# Editing a minibinder against ferrous iron transport protein A

An arginine projects from a helix of ferrous iron transport protein A from Alphaproteobacteria, placing a positive charge among leucines beside an exposed strand. This surface is the target of a 90-residue minibinder.

Target sequence: MMNRRHSADKALPLALAGEGEHVRIHGLKGGKGLTRRLMDLGLALGSEVRIIQRRPGGAMIVARGNLRVALGAGMAQKVMVTISPPEKPRDDEMLANGAAA

Starting binder: EEEEEEEEVVVAPEFEAPPEVAREIRRRALALLRRRAPGRLEFEIFPDGPPDRPTVFMEVSGVRSIRAADRFLTALDRFAEELIREAERR

Predicted structure:
């Protein structure tokens, strides 16, 4: 099965991503220390996260699995992401009944 | 609804501030946590950026809701900006 490549070739600040979008961490405008801390939070380069909430003032809440991370506005400007469309549709479309199995 | 409120919200603010200002911001953040909710704060200053305004990273765990996380970030940003601005006038 061939996955569609991500069509977004350019990164944008996390702060510009919309709620509900899946994004992939592309880069971080920061030093090695900050990068390491984000890796410890599960926000390493290449990780996919979903935008849970954009807050007034620019803070972003993202999810990676069961972890929620609230990033301040400054961090949301420094984290560069690409829009990551969902993988090819599979069983996710069957969640309307909750027990799609 | 399942797992409607995630219990694992980590708040990770970041800012650039002189180290003395950053320590005051940490003190205010700790006071806020004691008043609002139990939580654990980790604090680190990285030598990134201008040498007189290194990057300051905080990590707050133990926050039980997204709304609580947002309230903490909002309060933190407010007093951090005030303290940084005050220091720039000196």
């Amino acid at each position: 099965m061939m996955n569609r490549r991500h069509s977004a070739d350019k990164a944008l600040p996390l702060a510009l991503a919309g709620e509900g979008e899946h994004v992939r961490i592309h880069g971080l405008k920061g030093g090695k220390g900050l990068t390491r801390r984000l890796m410890d939070l599960g926000l390493a380069l290449g990780s996919e996260v979903r935008i849970i909430q954009r807050r007034p003032g620019g803070a972003m809440i993202v999810a990676r699995g069961n972890l929620r991370v609230a990033l301040g506005a400054g961090m949301a400007q420094k984290v560069m992401v690409t829009i990551s469309p969902p993988e090819k549709p599979r069983d996710d479309e069957m969640l309307a009944n909750g027990a799609a199995a | 609804e399942e797992e409607e409120e995630e219990e694992e919200v980590v708040v990770a603010p970041e800012f650039e501030a002189p180290p003395e200002v950053a320590r005051e911001i940490r003190r205010r953040a700790l006071a806020l946590l004691r008043r609002r909710a139990p939580g654990r704060l980790e604090f680190e200053i990285f030598p990134d950026g201008p040498p007189d305004r290194p990057t300051v990273f905080m990590e707050v765990s133990g926050v039980r809701s997204i709304r609580a996380a947002d309230r903490f970030l909002t309060a933190l940003d407010r007093f951090a900006e005030e303290l940084i601005r005050e220091a720039e006038r000196r």

That arginine, the target's Arg37, initially faces binder glutamates, while the binder's first strand pairs with target Arg68 and Ala70. All structures and binding changes here are a model's predictions, not measurements. Edits are always to the binder, and each variant is built on and compared with the incumbent, the best design so far.

## E14F + F46S

Problem: Glu14, in the first strand, touches target Leu34 and Met75 and salt-bridges Lys78. Loop residue Phe46 covers target Gly33, Leu34 and Arg37. How does this variant fare?

Solution: It scores below the incumbent. Phe14 meets target Gly74, Met75 and Lys78 but misses Leu34, and Ser46 only grazes Gly33. Uncovering the target helix may contribute.

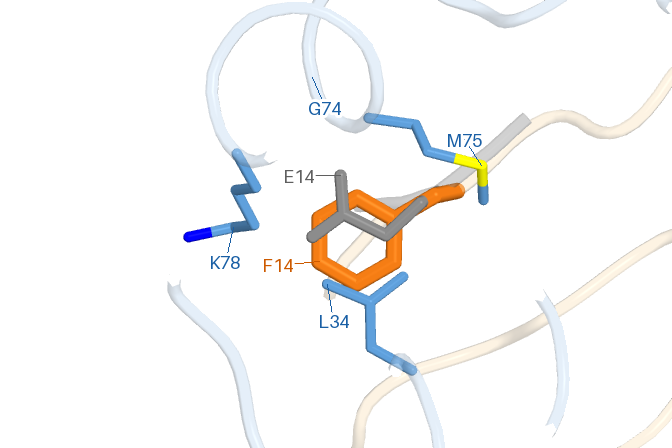
E14F beside target Leu34, Gly74, Met75 and Lys78, with the old side chain gray, the new orange and the target blue. Each close-up shows one of several predicted models, with close polar atoms joined by dashes; only those that persist from model to model count as bonds in the text.

## E14M + E42Q

Problem: Glu14 pairs with target Lys78, and second-strand Glu42 with target Arg37. What happens without these charges?

Solution: Predicted binding is about level, so the incumbent stays. Met14 lies against target Gly74, Met75 and Lys78, while Gln42 has no lasting contact. These salt bridges seem dispensable, unless methionine's packing compensates.

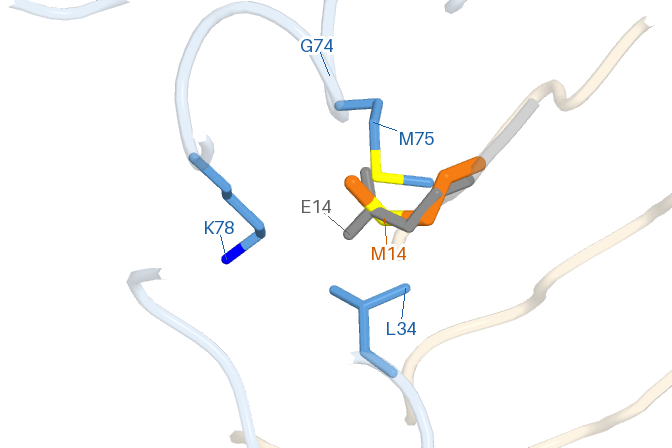
E14M with target Leu34, Gly74, Met75 and Lys78.

## E6N + V10T + D70A

Problem: Loop residue Glu6 has no stable target contact. First-strand Val10 touches target Leu41 and pairs with Arg68 and Ala70 through its backbone. Asp70, in the second helix, salt-bridges target Arg55. What is the effect?

Solution: The variant roughly ties in silico and is set aside. Thr10 preserves valine's contacts, and binder Ala70 still touches target Arg55. Binder Ala12 adds a backbone hydrogen bond to target Gly72, perhaps offsetting the lost salt bridge.

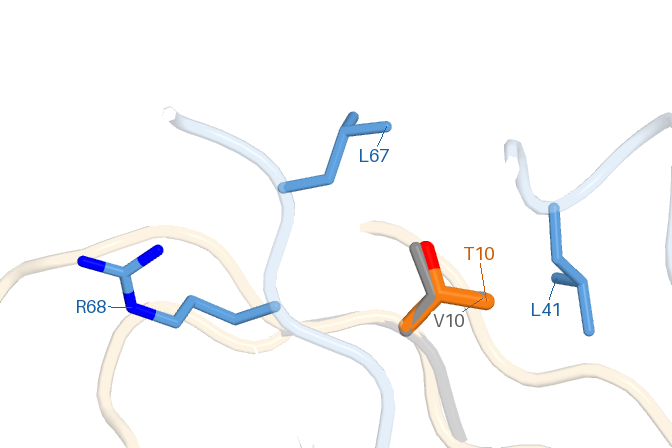
V10T with target Leu41, Leu67 and Arg68.

## V10T + E14V + D77E

Problem: Val10 touches target Leu41, Glu14 reaches target Leu34, Met75 and Lys78, and second-helix Asp77 makes no steady contact. Do these edits help or hurt?

Solution: They bring a predicted gain and are carried forward. Val14 fits against target Leu34, Gly74, Met75 and Lys78, and Glu77 reaches target Gly72 and hydrogen-bonds to Ala73's backbone. Thr10 leaves target Leu41, which binder Phe57 picks up. Valine's nonpolar fit and glutamate's longer reach are both plausible causes.

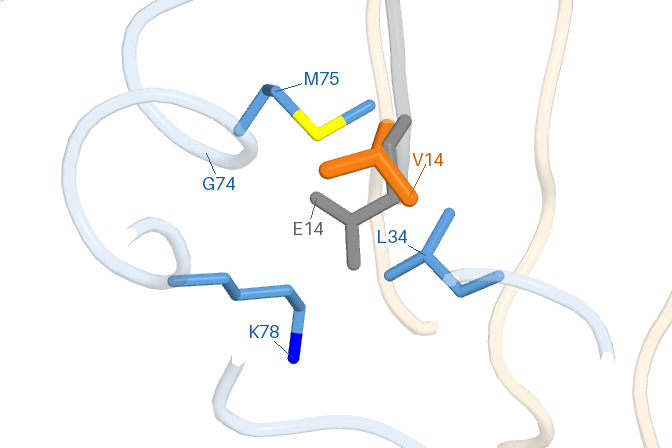
E14V with target Leu34, Gly74, Met75 and Lys78.

## F57Y + I66V + D70A

Problem: Third-strand Phe57 covers target Leu34, Arg37, Leu41 and Met75. In the second helix, Ile66 touches target Ile61 and Asp70 pairs with target Arg55. What follows?

Solution: The variant outperforms the incumbent in silico and replaces it. Tyr57 keeps the ring's contacts except target Leu41, Val66 still meets target Ile61, and binder Ala70 rests against target Arg55. The contacts do not explain the gain.

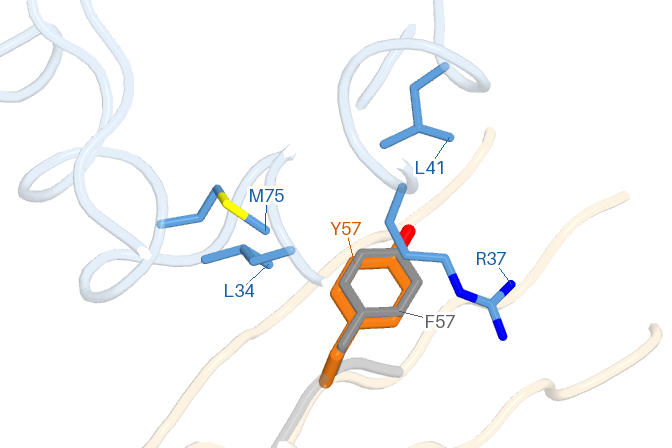
F57Y with target Leu34, Arg37, Leu41 and Met75.

## A69L + A70I + E77D

Problem: Along the second helix, Ala69 grazes target Ala70, binder Ala70 touches target Arg55, and Glu77 bonds to target Ala73's backbone. How does the variant compare?

Solution: The predicted loss is large, with no reliable placement of the binder. Bulkier residues may crowd the helix, and aspartate may fall short of the backbone, but contacts cannot confirm either idea.

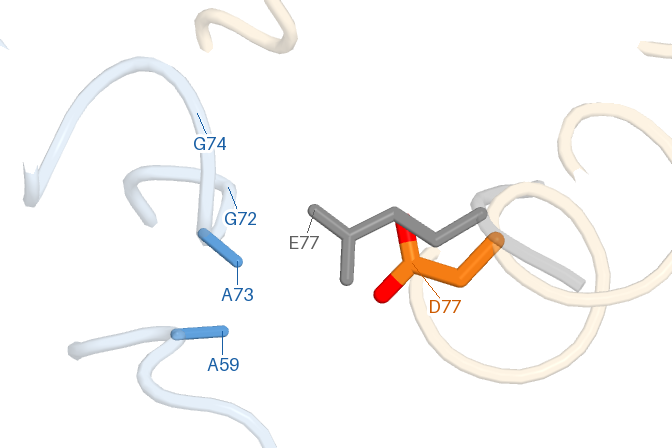
E77D, overlaid on the earlier pose, with target Ala59, Gly72, Ala73 and Gly74.

## P13F + E59Q

Problem: First-strand Pro13 skims target Gly72, and third-strand Glu59 salt-bridges target Arg37. What does the model predict?

Solution: This variant scores above the incumbent and takes over. Phe13 only skims target Gly72, and Gln59 brushes target Arg37 and Leu41, but binder Ala12 gains a backbone hydrogen bond to target Gly72. Removing proline may let the strand pair further, though neither edit is tested alone.

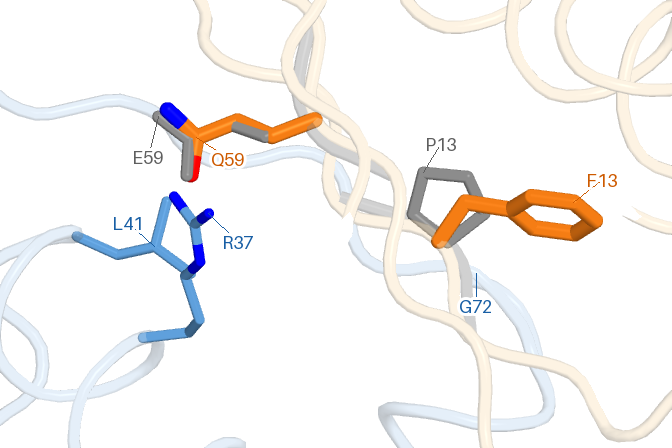
E59Q and P13F with target Arg37, Leu41 and Gly72.

## E8D + A12H + E16R

Problem: Loop residue Glu8 brushes target Arg68. In the first strand, Ala12 bonds to the backbone of target Ala70 and Gly72, and Glu16 pairs with target Lys78. What is expected?

Solution: The edits are expected to hurt greatly. His12 keeps the backbone bonds and presses against target Leu41, Val69 and Leu71, while binder Val9 and Thr10 lose packing. Asp8 hardly engages, and Arg16 forfeits the salt bridge. Crowding and charge reversal could both matter.

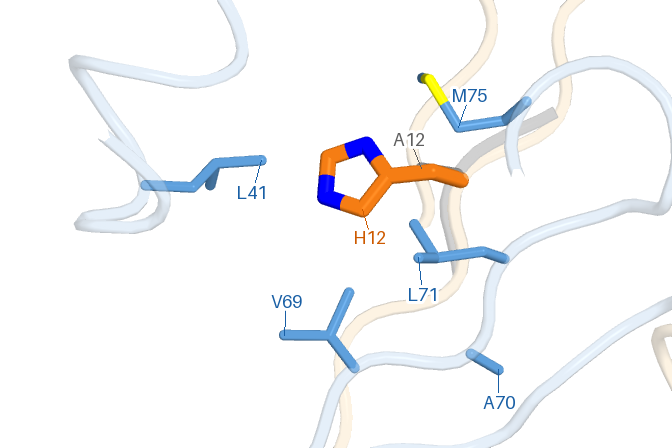
A12H with target Leu41, Val69, Ala70, Leu71 and Met75.

## F13H + D48F + L73Y

Problem: Phe13 grazes target Gly72, loop residue Asp48 grazes target Gly31, and second-helix Leu73 lies on target Ala70 and Gly72. How do these rings fare?

Solution: The variant scores far below the incumbent, and the model cannot dock it with confidence. Tyrosine may be too bulky where leucine meets the target strand, but the cause remains unresolved.

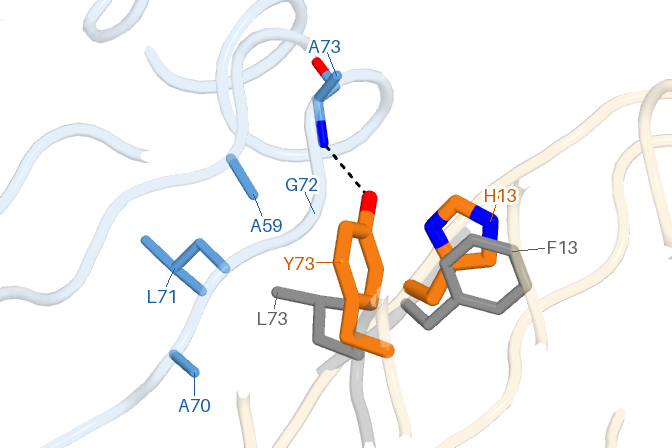
L73Y and F13H with target Ala59, Ala70, Leu71, Gly72 and Ala73.

## A12G + E44H + V66P

Problem: Ala12 pairs with the target strand, second-strand Glu44 salt-bridges target Arg37, and Val66 touches target Ile61. What results?

Solution: A large predicted loss accompanies a shifted pose. Gly12 bonds to target Arg68 and Ala70 instead of Ala70 and Gly72, His44 hydrogen-bonds to target Arg37, and Pro66 disengages. Glycine's flexibility may let the strand slip, and proline may disturb the helix.

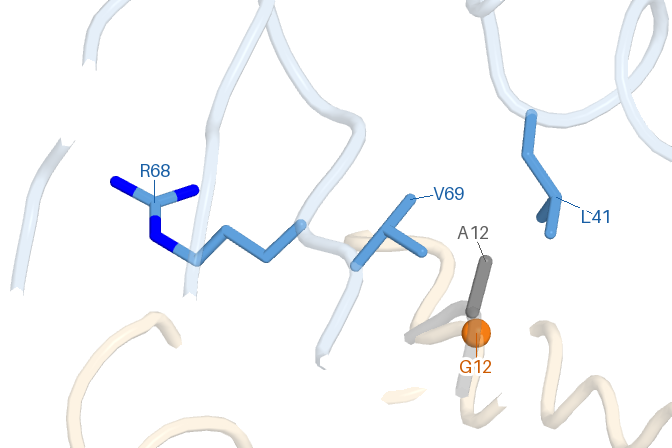
A12G, with the old binder overlaid on the new pose, beside target Leu41, Arg68 and Val69.

## V9F + E44D + L73M

Problem: Loop residue Val9 touches target Arg68 and Val69, Glu44 pairs with target Arg37, and Leu73 covers target Ala70 and Gly72. Better, worse or similar?

Solution: The variant underperforms badly in silico. Asp44 keeps the salt bridge, but Phe9 trades target Val69 for Ile61, and Met73 trades target Gly72 for Arg55. The original branched side chains may fit the target strand more closely.

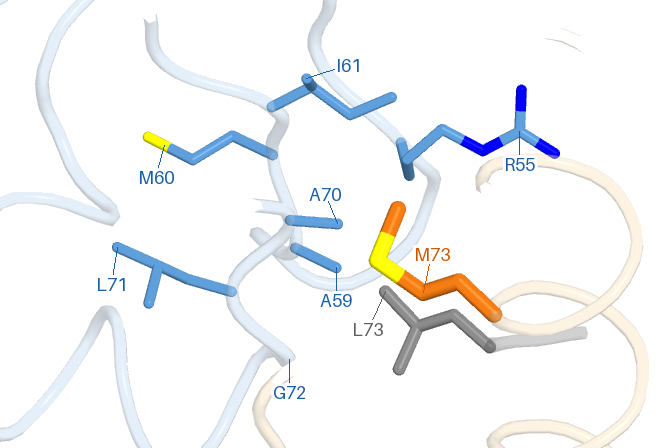
L73M with target Arg55, Ala59, Ile61, Ala70 and Gly72.

## A12V + Y57D + A70F

Problem: Ala12 bonds through its backbone, Tyr57 covers target Leu34 and Arg37, and binder Ala70 touches target Arg55. Where does this variant land?

Solution: It scores below the incumbent despite new contacts. Val12 reaches target Val69, Leu71 and Met75, Asp57 salt-bridges target Arg37, and Phe70 spreads across the target strands around Arg55. These may not repay the lost ring or the added bulk.

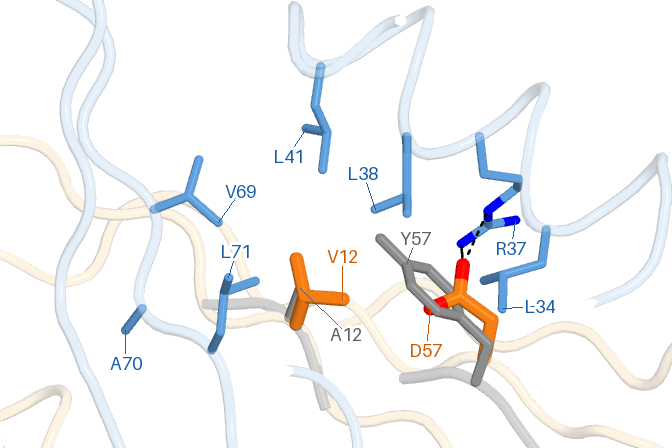
A12V and Y57D with target Leu34, Arg37, Leu41, Val69 and Leu71.

## Y57H + V66I + E77P

Problem: Tyr57 touches target Leu34 and Arg37, Val66 meets target Ile61, and Glu77 bonds to target Ala73. What changes?

Solution: The model predicts a loss, and the binder shifts. His57 retains only target Arg37, Ile66 loses contact, and Pro77 meets target Arg55. Proline cannot supply glutamate's hydrogen bond and may bend the helix.

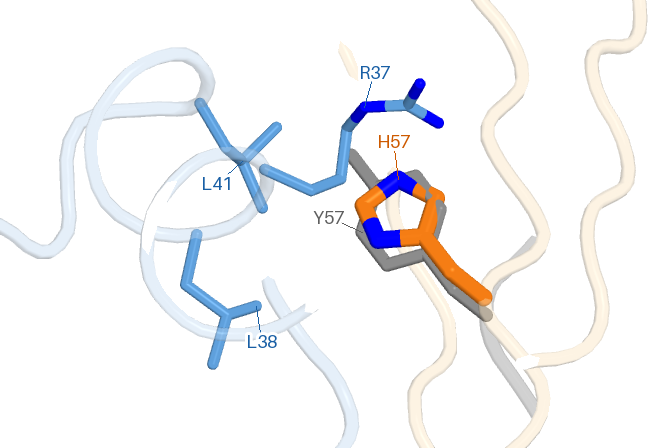
Y57H, with the old binder overlaid on the new pose, beside target Arg37, Leu38 and Leu41.

## E4N + V11I

Problem: Loop residue Glu4 has no lasting target contact, and first-strand Val11 touches target Ala70. What do these edits do?

Solution: Predicted binding is essentially unchanged, and the incumbent remains. Asn4 stays clear and Ile11 still touches target Ala70, suggesting room for either branched side chain.

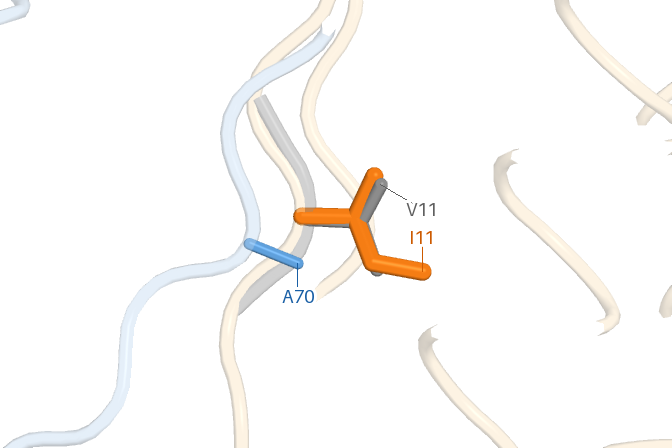
V11I with target Ala70.

## A12Y + F13N + A70Q

Problem: Ala12 pairs with target Ala70 and Gly72, Phe13 skims target Gly72, and binder Ala70 touches target Arg55. What is the outcome?

Solution: The predicted loss is steep. Yet Tyr12 contacts target Leu41, Val69, Leu71 and Met75, Asn13 hydrogen-bonds to target Gly74's backbone, and Gln70 to target Gln53. The contacts offer no clear explanation, though tyrosine may strain the strand pairing.

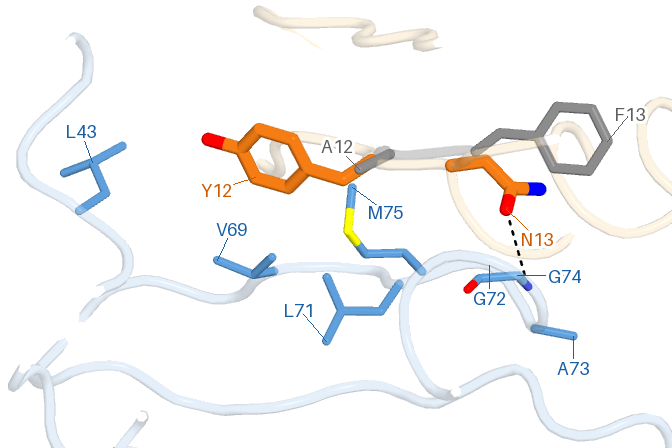
A12Y and F13N with target Val69, Leu71, Gly72, Gly74 and Met75.

## E8A + A12F + F13T

Problem: Glu8 brushes target Arg68, Ala12 pairs with the target strand, and Phe13 brushes target Gly72. How does this combination rank?

Solution: It underperforms in silico. Phe12 nestles among target Arg37, Leu38, Leu41, Leu71 and Met75, while binder Val9 loses target Val69. Ala8 and Thr13 make only glancing contact. Filling this nonpolar hollow may come at the expense of the neighboring fit.

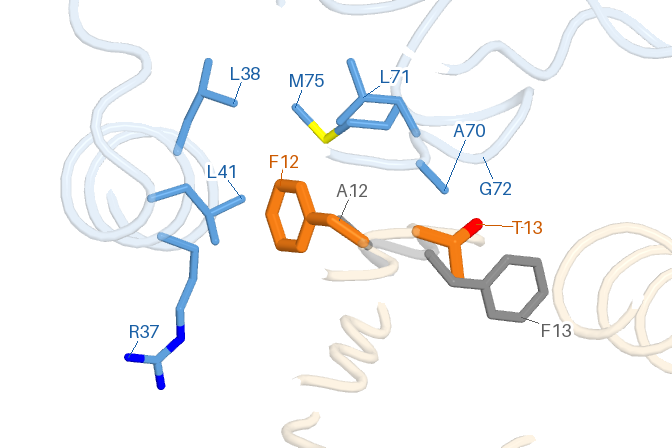
A12F and F13T with target Arg37, Leu38, Leu41, Leu71, Gly72 and Met75.

## T10V + Y57F + Q59E

Problem: Thr10 pairs with the target strand and touches target Leu41, Tyr57 covers target Leu34 and Arg37, and Gln59 grazes target Arg37 and Leu41. What if the starting residues return?

Solution: Reverting is expected to hurt. Val10 matches threonine's contacts and Phe57 adds target Met75, but Glu59 does not recover its salt bridge. An unpaired charge near target Leu41 may be costly, though the edits cannot be separated.

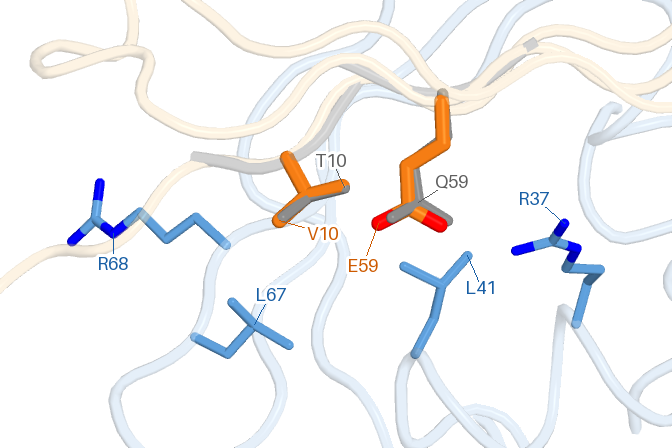
T10V and Q59E with target Arg37, Leu41, Leu67 and Arg68.

## T10I + F13K + F46W

Problem: Thr10 touches target Leu41, Phe13 skims target Gly72, and Phe46 covers target Gly33 and Leu34. What is the prediction?

Solution: The variant scores far below the incumbent, with no dependable binding position. Isoleucine and tryptophan add bulk, and lysine adds positive charge near an already basic site. Any could contribute.

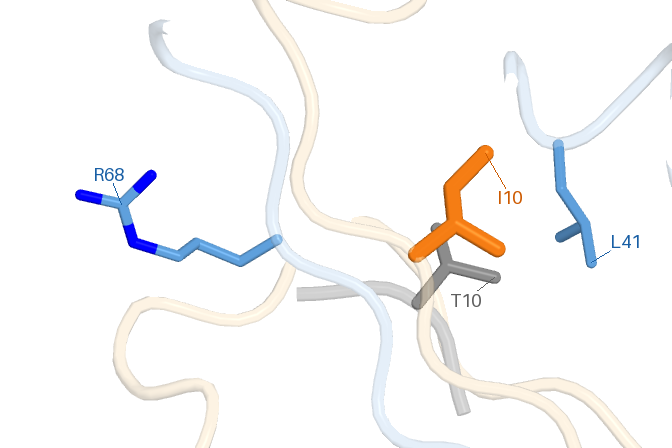
T10I, overlaid on the earlier pose, with target Leu41 and Arg68.

## V14N + D48E + E81D

Problem: Val14 touches target Leu34, Gly74, Met75 and Lys78, Asp48 grazes target Gly31, and second-helix Glu81 makes no steady contact. How does this variant do?

Solution: It comes out about even in silico and is not kept. Asn14 retains target Leu34 and Met75 and bonds to the latter's backbone, Glu48 bonds to the backbone of target Lys32 and Gly33, and Asp81 stays clear. New hydrogen bonds may balance lost packing.

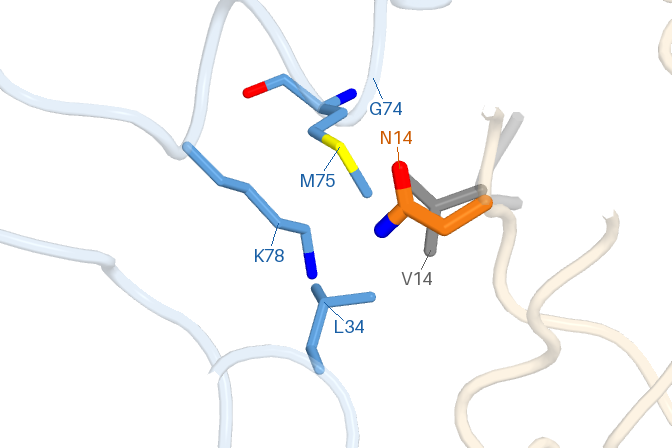
V14N with target Leu34, Gly74, Met75 and Lys78.

## What this target wants

The best design carries V10T + P13F + E14V + F57Y + E59Q + I66V + D70A + D77E. It scores far above the start, with a confidently modelled interface.

Final binder: EEEEEEEEVTVAFVFEAPPEVAREIRRRALALLRRRAPGRLEFEIFPDGPPDRPTVYMQVSGVRSVRAAARFLTALERFAEELIREAERR

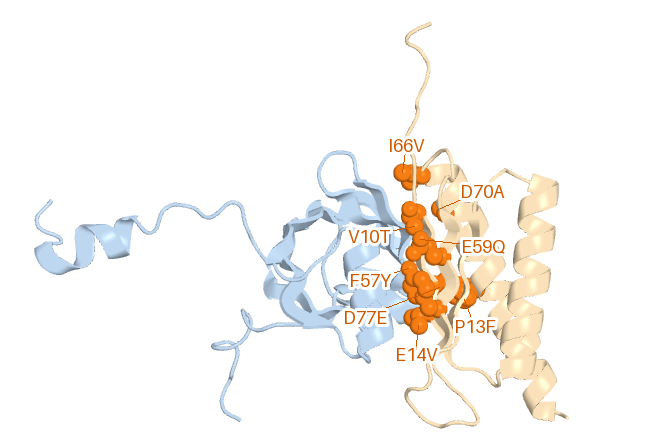
The final complex, with the target pale blue, the binder pale orange and side chains that differ from the start as orange spheres.

The predictions favor a strand paired with target Arg68, Ala70 and Gly72 through the backbone of binder positions 10 and 12. They favor compact side chains along it: valine at 9, threonine at 10, valine or isoleucine at 11, alanine at 12 and valine at 14, where asparagine also appears tolerated. Position 13 holds phenylalanine in place of proline.

Against the target helix bearing Leu34 and Arg37, the favored binder has rings at 46 and 57, glutamates at 42 and 44, and neutral glutamine at 59. Its Glu16 pairs with target Lys78. On its second helix, Val66, Ala70 and Leu73 supply modest nonpolar surfaces, and Glu77 reaches target Ala73's backbone.

Since every variant combines edits, single-position preferences remain inferences. The predictions argue against replacing Ala12, adding bulk at binder positions 9, 70 or 73, putting proline in the second helix, or collecting contacts and salt bridges at the expense of the strand's fit.